Engineer: The target is a UBP-type domain-containing protein from Sphingobacteriaceae: MKEETCEHIRQVTEVTIGDEYLCEECMKVGGTWVHLRTCQTCGVTLCCDTSPAQHMTAHYHATGHPVIASAEPGERWLWCYPDEQIARY

The starting design is a 65-residue minibinder: NQKKIKKAIKLFIKKVKKAGAKTEDEFFDLYKELTKDLSSEEKKQVLKSITRYLLKNGYNVSFDP

Structure prediction before any mutation:
């Protein structure tokens, strides 16, 4: 058992990845993204911090939803914003 | 602190080039090993830098939020 994994990440029992490979907010404004993340609380897929708009981080600041998963093919990791922790699954 | 961050980044890059680490698990394990004695803030800075390196060098693997 990994005691290093924070409680927010541990509460994610089944990881959800968005069905469509797009950032919902970038689509609204004609923006671009580099990588995508899916919120584990509400299921929205938004762009990463390397992307110009950083929509997923803005989503965290607006909602407080703590955990995201990479939506990139072949990537199996979670990030917890409050605890600033990355964990593989 | 900046010295430790730069050292960890340089060692990560050196080992990736030498060993040809190609899987997400291998990159993650290397990151954990090289940053185990660093502070949370230092770990975060190393993570951002190695993610940028991997992207620039054609590794389609990312760890930034």
């Amino acid at each position: 058992m990994k005691e290093e994994t924070c409680e927010h990440i541990r509460q994610v029992t089944e990881v959800t990845i968005g069905d469509e490979y797009l950032c919902e907010e970038c689509m609204k404004v004609g923006g671009t993204w580099v990588h995508l993340r899916t919120c584990q609380t509400c299921g929205v897929t938004l762009c990463c911090d390397t992307s110009p708009a950083q929509h997923m981080t803005a989503h965290y600041h607006a909602t407080g939803h703590p955990v995201i998963a990479s939506a990139e093919p072949g990537e199996r990791w979670l990030w917890c914003y409050p605890d600033e922790q990355i964990a593989r699954y | 602190n900046q010295k430790k961050i730069k050292k960890a980044i340089k060692l990560f890059i050196k080992k990736v080039k030498k060993a040809g680490a190609k899987t997400e698990d291998e990159f993650f394990d290397l990151y954990k090993e090289l940053t185990k004695d660093l502070s949370s803030e230092e770990k975060k800075q190393v993570l951002k830098s190695i993610t940028r390196y991997l992207l620039k060098n054609g590794y389609n693997v990312s760890f930034d939020p």

What is the site like?

Analyst: The target's strands present aromatic and aliphatic residues, including Trp77, Trp79 and Ile86, among charged ones such as Arg37, Glu84 and Arg88. Loops add His35, Asp49, Thr50, Glu75 and Asp83. Every structure and effect on binding here is computed, not measured. The starting design, whose placement is uncertain, is our first reference, meaning the best design so far.

Engineer: What happens with alanine in place of Val61 and glycine in place of Ser62, in the binder's tail loop?

Analyst: The mutant ranks worse. Neither it nor the reference docks reliably, so contacts cannot explain why.

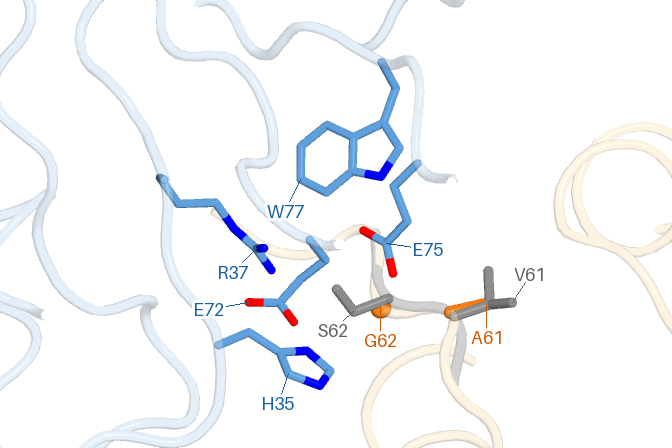
Alanine at 61 and glycine at 62 near target His35, Arg37 and Glu75, with old side chains gray, new ones orange and target residues blue. Only one of the repeated predictions is pictured each time, with dashes for its possible hydrogen bonds; the text counts only contacts that most of the models share.

Engineer: And glutamate in place of Asp25, in helix 2?

Analyst: Computed binding goes up, making this the reference. A credible pose emerges, with Glu25 against the target's Arg88. The longer side chain may reach that arginine more easily while keeping a complementary charge.

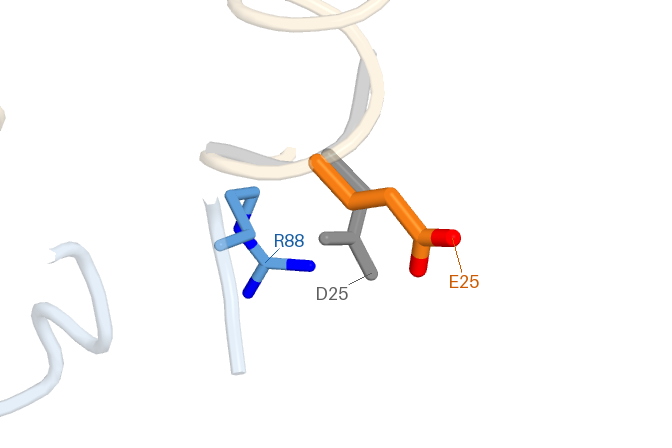
Glutamate at 25 with target Arg88.

Engineer: What about leucine in place of Phe63, in the tail?

Analyst: The ranking is essentially unchanged, so phenylalanine stays. Its ring packs against the target's Trp77 and Ile86, whereas leucine keeps only Ile86. The binder's Glu24 also stops crowding the like-charged target Glu75, perhaps offsetting that loss.

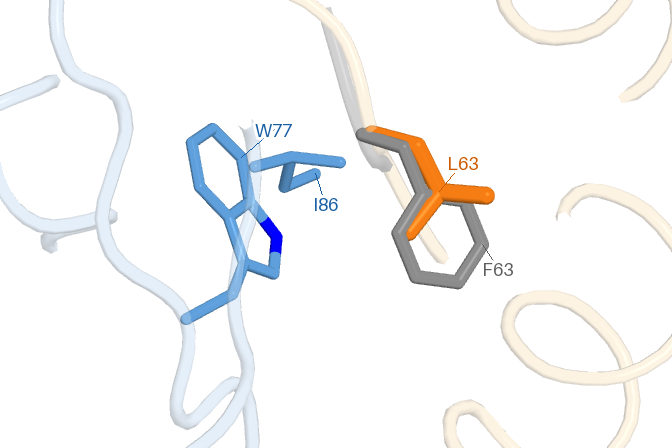
Leucine at 63 with target Trp77 and Ile86.

Engineer: Take asparagine in place of Ser40, in helix 3, with isoleucine in place of Val61.

Analyst: The modelled interaction gets stronger, and both carry forward. Ser40 only grazes the target's Asp83 and Glu84, while asparagine hydrogen-bonds to the Asp83 backbone. Position 61 just brushes target Glu75 either way. The new bond is a plausible cause, though neither replacement appears alone.

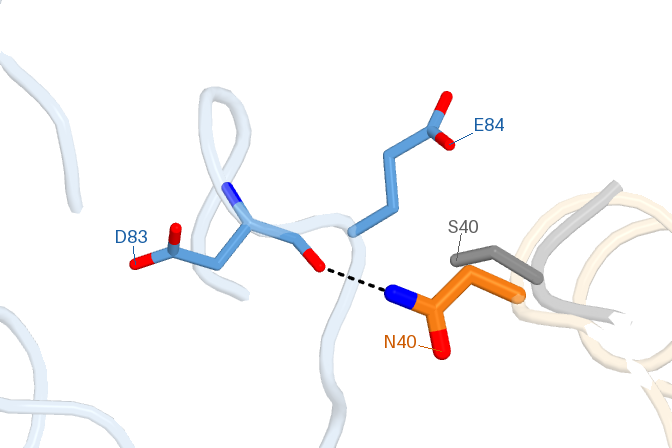
Asparagine at 40 with target Asp83 and Glu84.

Engineer: How about tyrosine in place of Glu25 and asparagine in place of Pro65, the terminal residue?

Analyst: Computed binding goes down sharply, and the pose becomes uncertain. In the reference, Glu25 meets the target's Arg88, while Pro65 rests on Trp79 and Tyr81 and hydrogen-bonds through its backbone to Arg37. Losing either the acid or the rigid ring could be responsible.

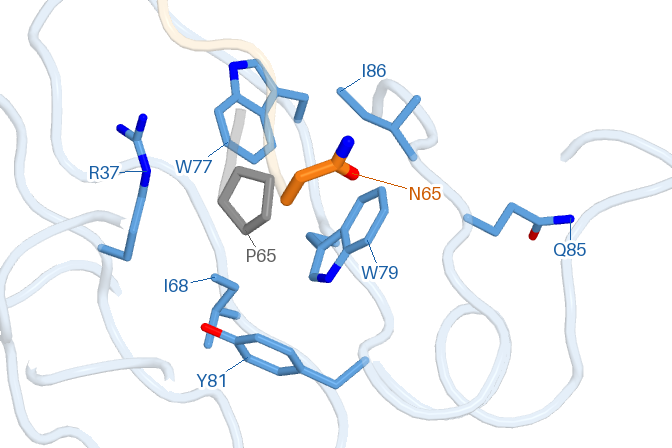
Asparagine at 65, overlaid on the reference pose, with target Arg37, Trp79 and Tyr81.

Engineer: And leucine in place of Glu24, in helix 2?

Analyst: That is predicted to impair binding. Glu24 sits near the target's acidic Glu75, but it makes a salt bridge to Arg88 and a hydrogen bond to the Arg76 backbone. Leucine only packs against Glu75 and Trp77. New links from binder Asp29 to Arg88 and binder Pro65 to Asp49 apparently fail to compensate.

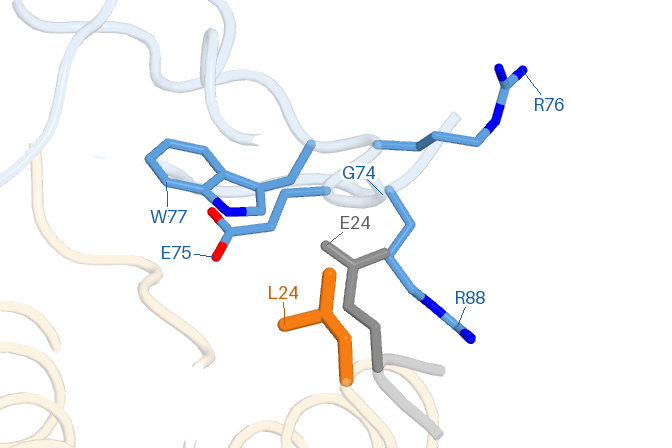
Leucine at 24 with target Glu75, Arg76, Trp77 and Arg88.

Engineer: What does threonine in place of Asp64 do in the tail?

Analyst: The modelled interaction gets weaker. Threonine keeps the backbone hydrogen bond to the target's Arg37, but loses the salt bridge with it and the hydrogen bond to Thr50, suggesting the carboxylate matters. Binder Asn40 and Leu47 also lose their contacts with Asp83 and Trp79, respectively.

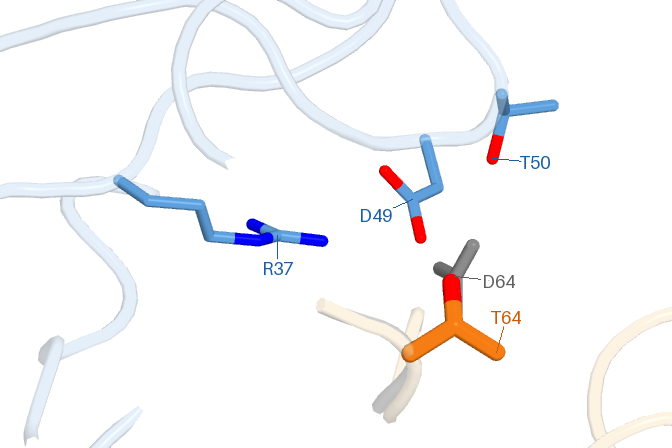
Threonine at 64 with target Arg37, Asp49 and Thr50.

Engineer: Consider leucine in place of both Phe28, in helix 2, and Ser62.

Analyst: This ranks far worse, with no dependable pose. Phe28 normally covers the target's Ile86, Ala87 and Arg88. Ser62 nestles against His35 and hydrogen-bonds to Arg37 and Glu75, while its backbone bonds to Glu75 and Trp77. Leucine offers neither a ring nor a hydroxyl, so either replacement could hurt.

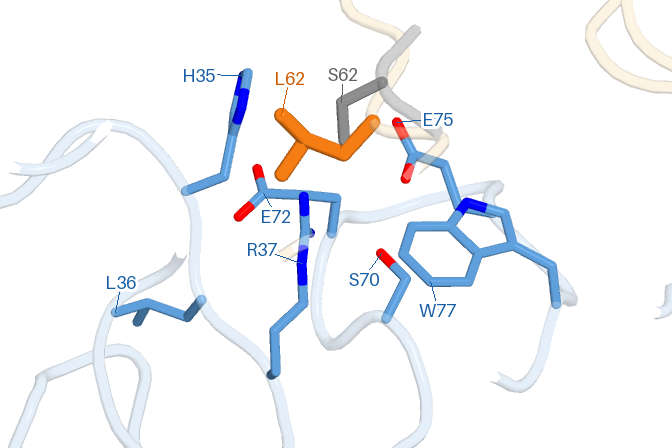
Leucine at 62, overlaid on the reference pose, with target His35, Arg37, Glu75 and Trp77.

Engineer: What about tryptophan in place of Phe28, tyrosine in place of Leu47, in helix 3, and methionine in place of Phe63?

Analyst: Together they are predicted to diminish binding greatly, leaving the placement unresolved. All the original residues pack against the target's Ile86, with Leu47 also on Trp79 and Phe63 on Trp77. Larger rings may overcrowd this patch, but no single replacement can be blamed.

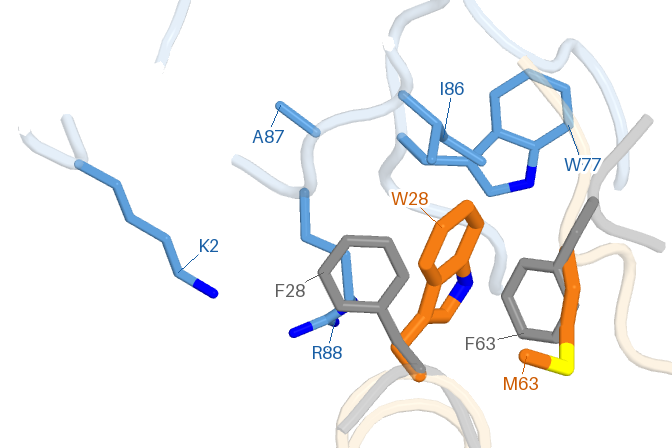
Tryptophan at 28 and methionine at 63, overlaid on the reference pose, with target Trp77, Ile86 and Arg88.

Engineer: And threonine in place of Glu24?

Analyst: Computed binding goes down steeply, and no reliable pose remains. Like leucine, threonine lacks the carboxylate that engages the target's Arg88 and Arg76 backbone, which probably explains why both fall short.

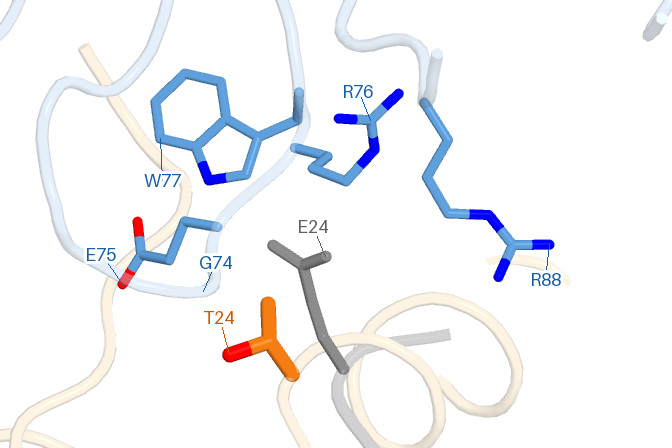
Threonine at 24 with target Glu75, Arg76 and Arg88.

Engineer: How does the binder fare with valine in place of Leu47 and glutamate in place of Pro65?

Analyst: The modelled interaction gets much weaker, and the docking is uncertain. Both original residues lean on the target's Trp79. Valine may be too short and glutamate too polar for that surface, though their effects cannot be separated.

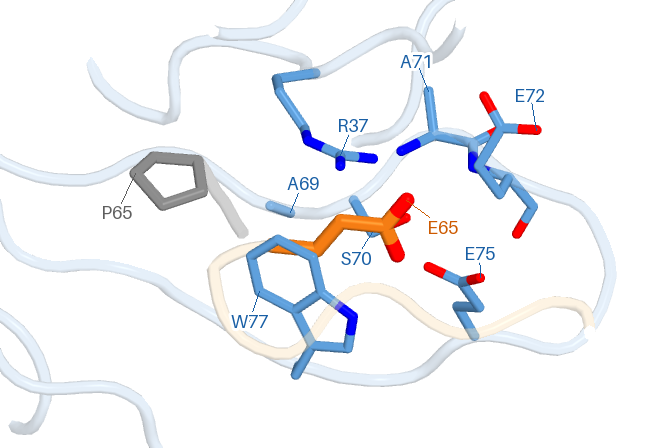
Glutamate at 65, overlaid on the reference pose, with target Arg37, Glu75 and Trp77.

Engineer: Suppose we have tyrosine in place of both Phe28 and Lys44, the latter in helix 3.

Analyst: The mutant ranks worse. Tyr28 keeps the target's Arg88 but loses Ile86 and Ala87. Tyr44 gives up lysine's salt bridge with Glu84 for a hydrogen bond to Asp49 and packing on Trp79. The losses seem to dominate, even though binder Glu41 no longer crowds Glu84.

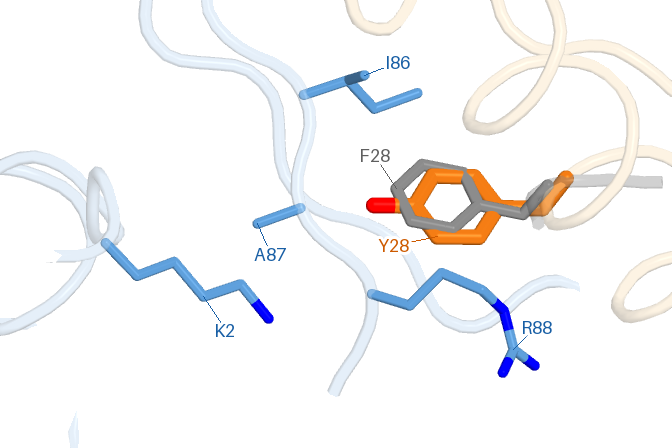
Tyrosine at 28 with target Ile86, Ala87 and Arg88.

Engineer: And methionine in place of Phe28 with histidine in place of Ser62?

Analyst: It ranks far worse and cannot be placed with confidence. Methionine lacks the flat face that covers the target's Ile86 to Arg88, and histidine may be too bulky for serine's niche between Arg37 and Glu75. Either could account for the result.

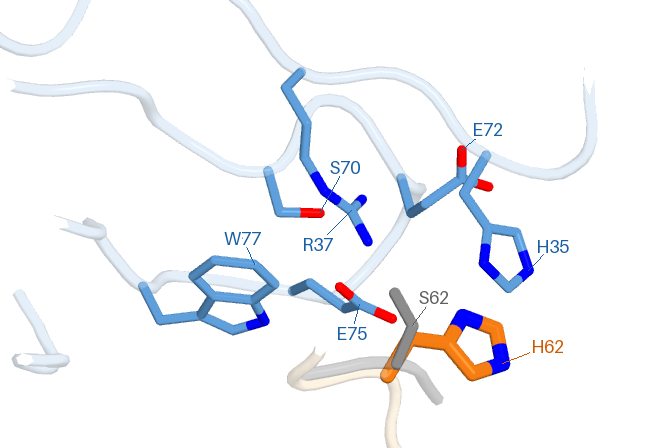
Histidine at 62 with target His35, Arg37 and Glu75.

Engineer: What about serine in place of Asn1 at the N-terminus, alanine in place of Leu34 in helix 2, and tryptophan in place of Tyr53 in helix 3?

Analyst: The combination is predicted to improve binding and becomes the reference. None of these positions touches the target consistently, before or after. Binder Glu24 gains packing against target Arg76, so the effect may be indirect, but the contacts do not identify its source.

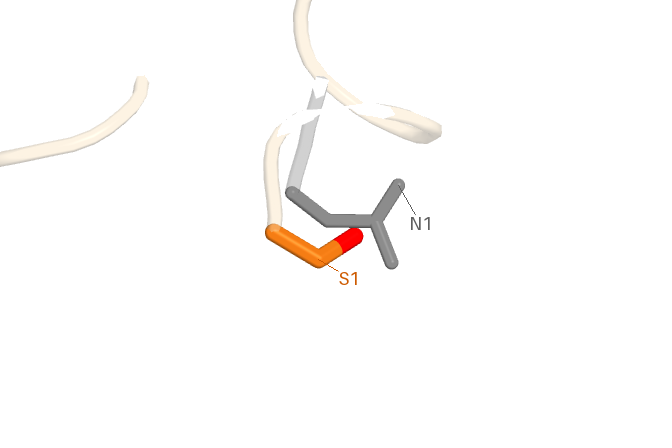
Serine at 1, with no target residue close enough to draw.

Engineer: In this background, what does leucine in place of Phe63 do?

Analyst: Computed binding goes up, and leucine is kept. It only skims the target's Trp77 and Ile86, where phenylalanine packs, but binder Asp64 gains contact with target Cys48. A smaller side chain may let the tail settle differently. Since the same replacement is neutral earlier, its value seems to depend on context.

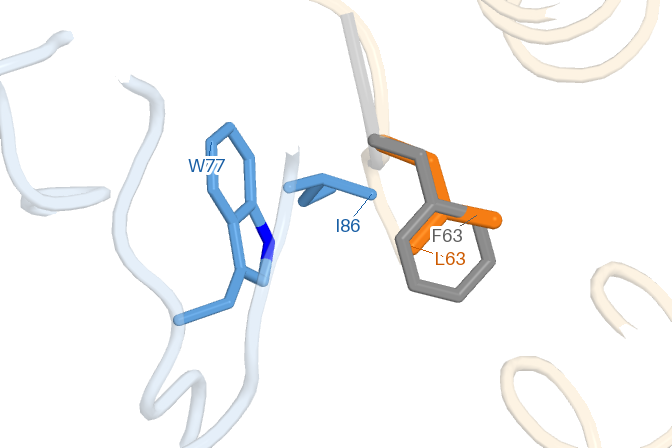
Leucine at 63 beside target Trp77 and Ile86.

Engineer: And glycine in place of Lys44 with alanine in place of Pro65?

Analyst: The pair is predicted to impair binding severely. Gly44 loses lysine's packing on the target's Trp79 and its salt bridge with Glu84. Ala65 retains the contacts with Arg37 and Trp79 and adds Tyr81. That points toward position 44, where glycine could also loosen the helix, without isolating it.

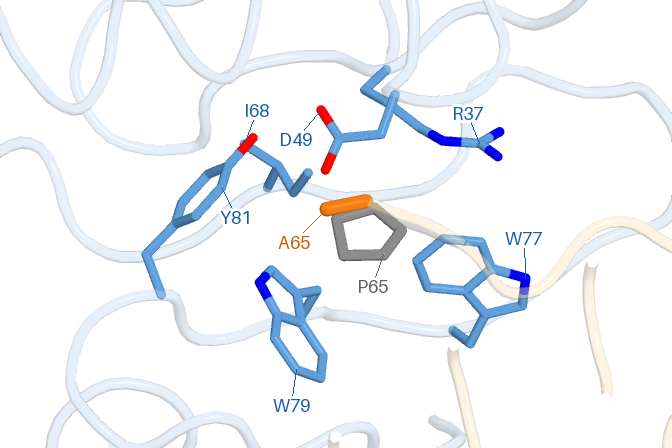
Alanine at 65 with target Arg37, Trp79 and Tyr81.

Engineer: What happens with phenylalanine in place of Tyr31, in helix 2?

Analyst: It is predicted to boost binding and carries forward. Either ring only grazes the target's Ile86, while binder Asn40 gains packing against Glu84. Removing the hydroxyl may subtly adjust how the helices sit, though the direct contact explains little.

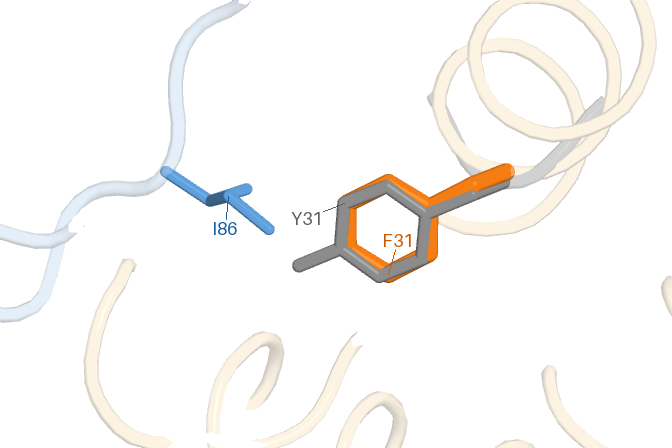
Phenylalanine at 31 with target Ile86.

Engineer: Which design comes out best overall?

Analyst: That last mutant, which ranks far better than the start and has a confidently predicted interface: SQKKIKKAIKLFIKKVKKAGAKTEEEFFDLFKEATKDLSNEEKKQVLKSITRWLLKNGYNISLDP

It carries Ser1, Glu25, Phe31, Ala34, Asn40, Trp53, Ile61 and Leu63.

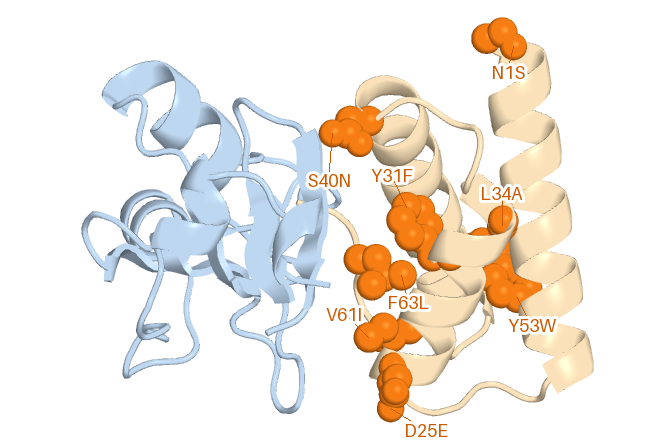
The final complex, with the target pale blue, the binder pale orange and side chains that differ from the start as orange spheres.

Engineer: So what does this target want from a binder?

Analyst: The predictions favor a hydrophobic center ringed by matched polar contacts. Binder Phe28 and Leu47 cover the target's Ile86 and neighboring tryptophans, with Pro65 also on Trp79. Around them, the target's Arg88 favors glutamates at 24 and 25, Arg37 an aspartate at 64, and Glu84 a lysine at 44. Asparagine at 40 reaches the target's Asp83 backbone, and a small serine at 62 bonds to Arg37 and Glu75.

Avoid removing the acids at 24 and 64, even where a like charge lies nearby. Be wary, too, of bulk at 62 and of replacing Phe28, Lys44, Leu47 or Pro65, although that evidence comes only from combined replacements.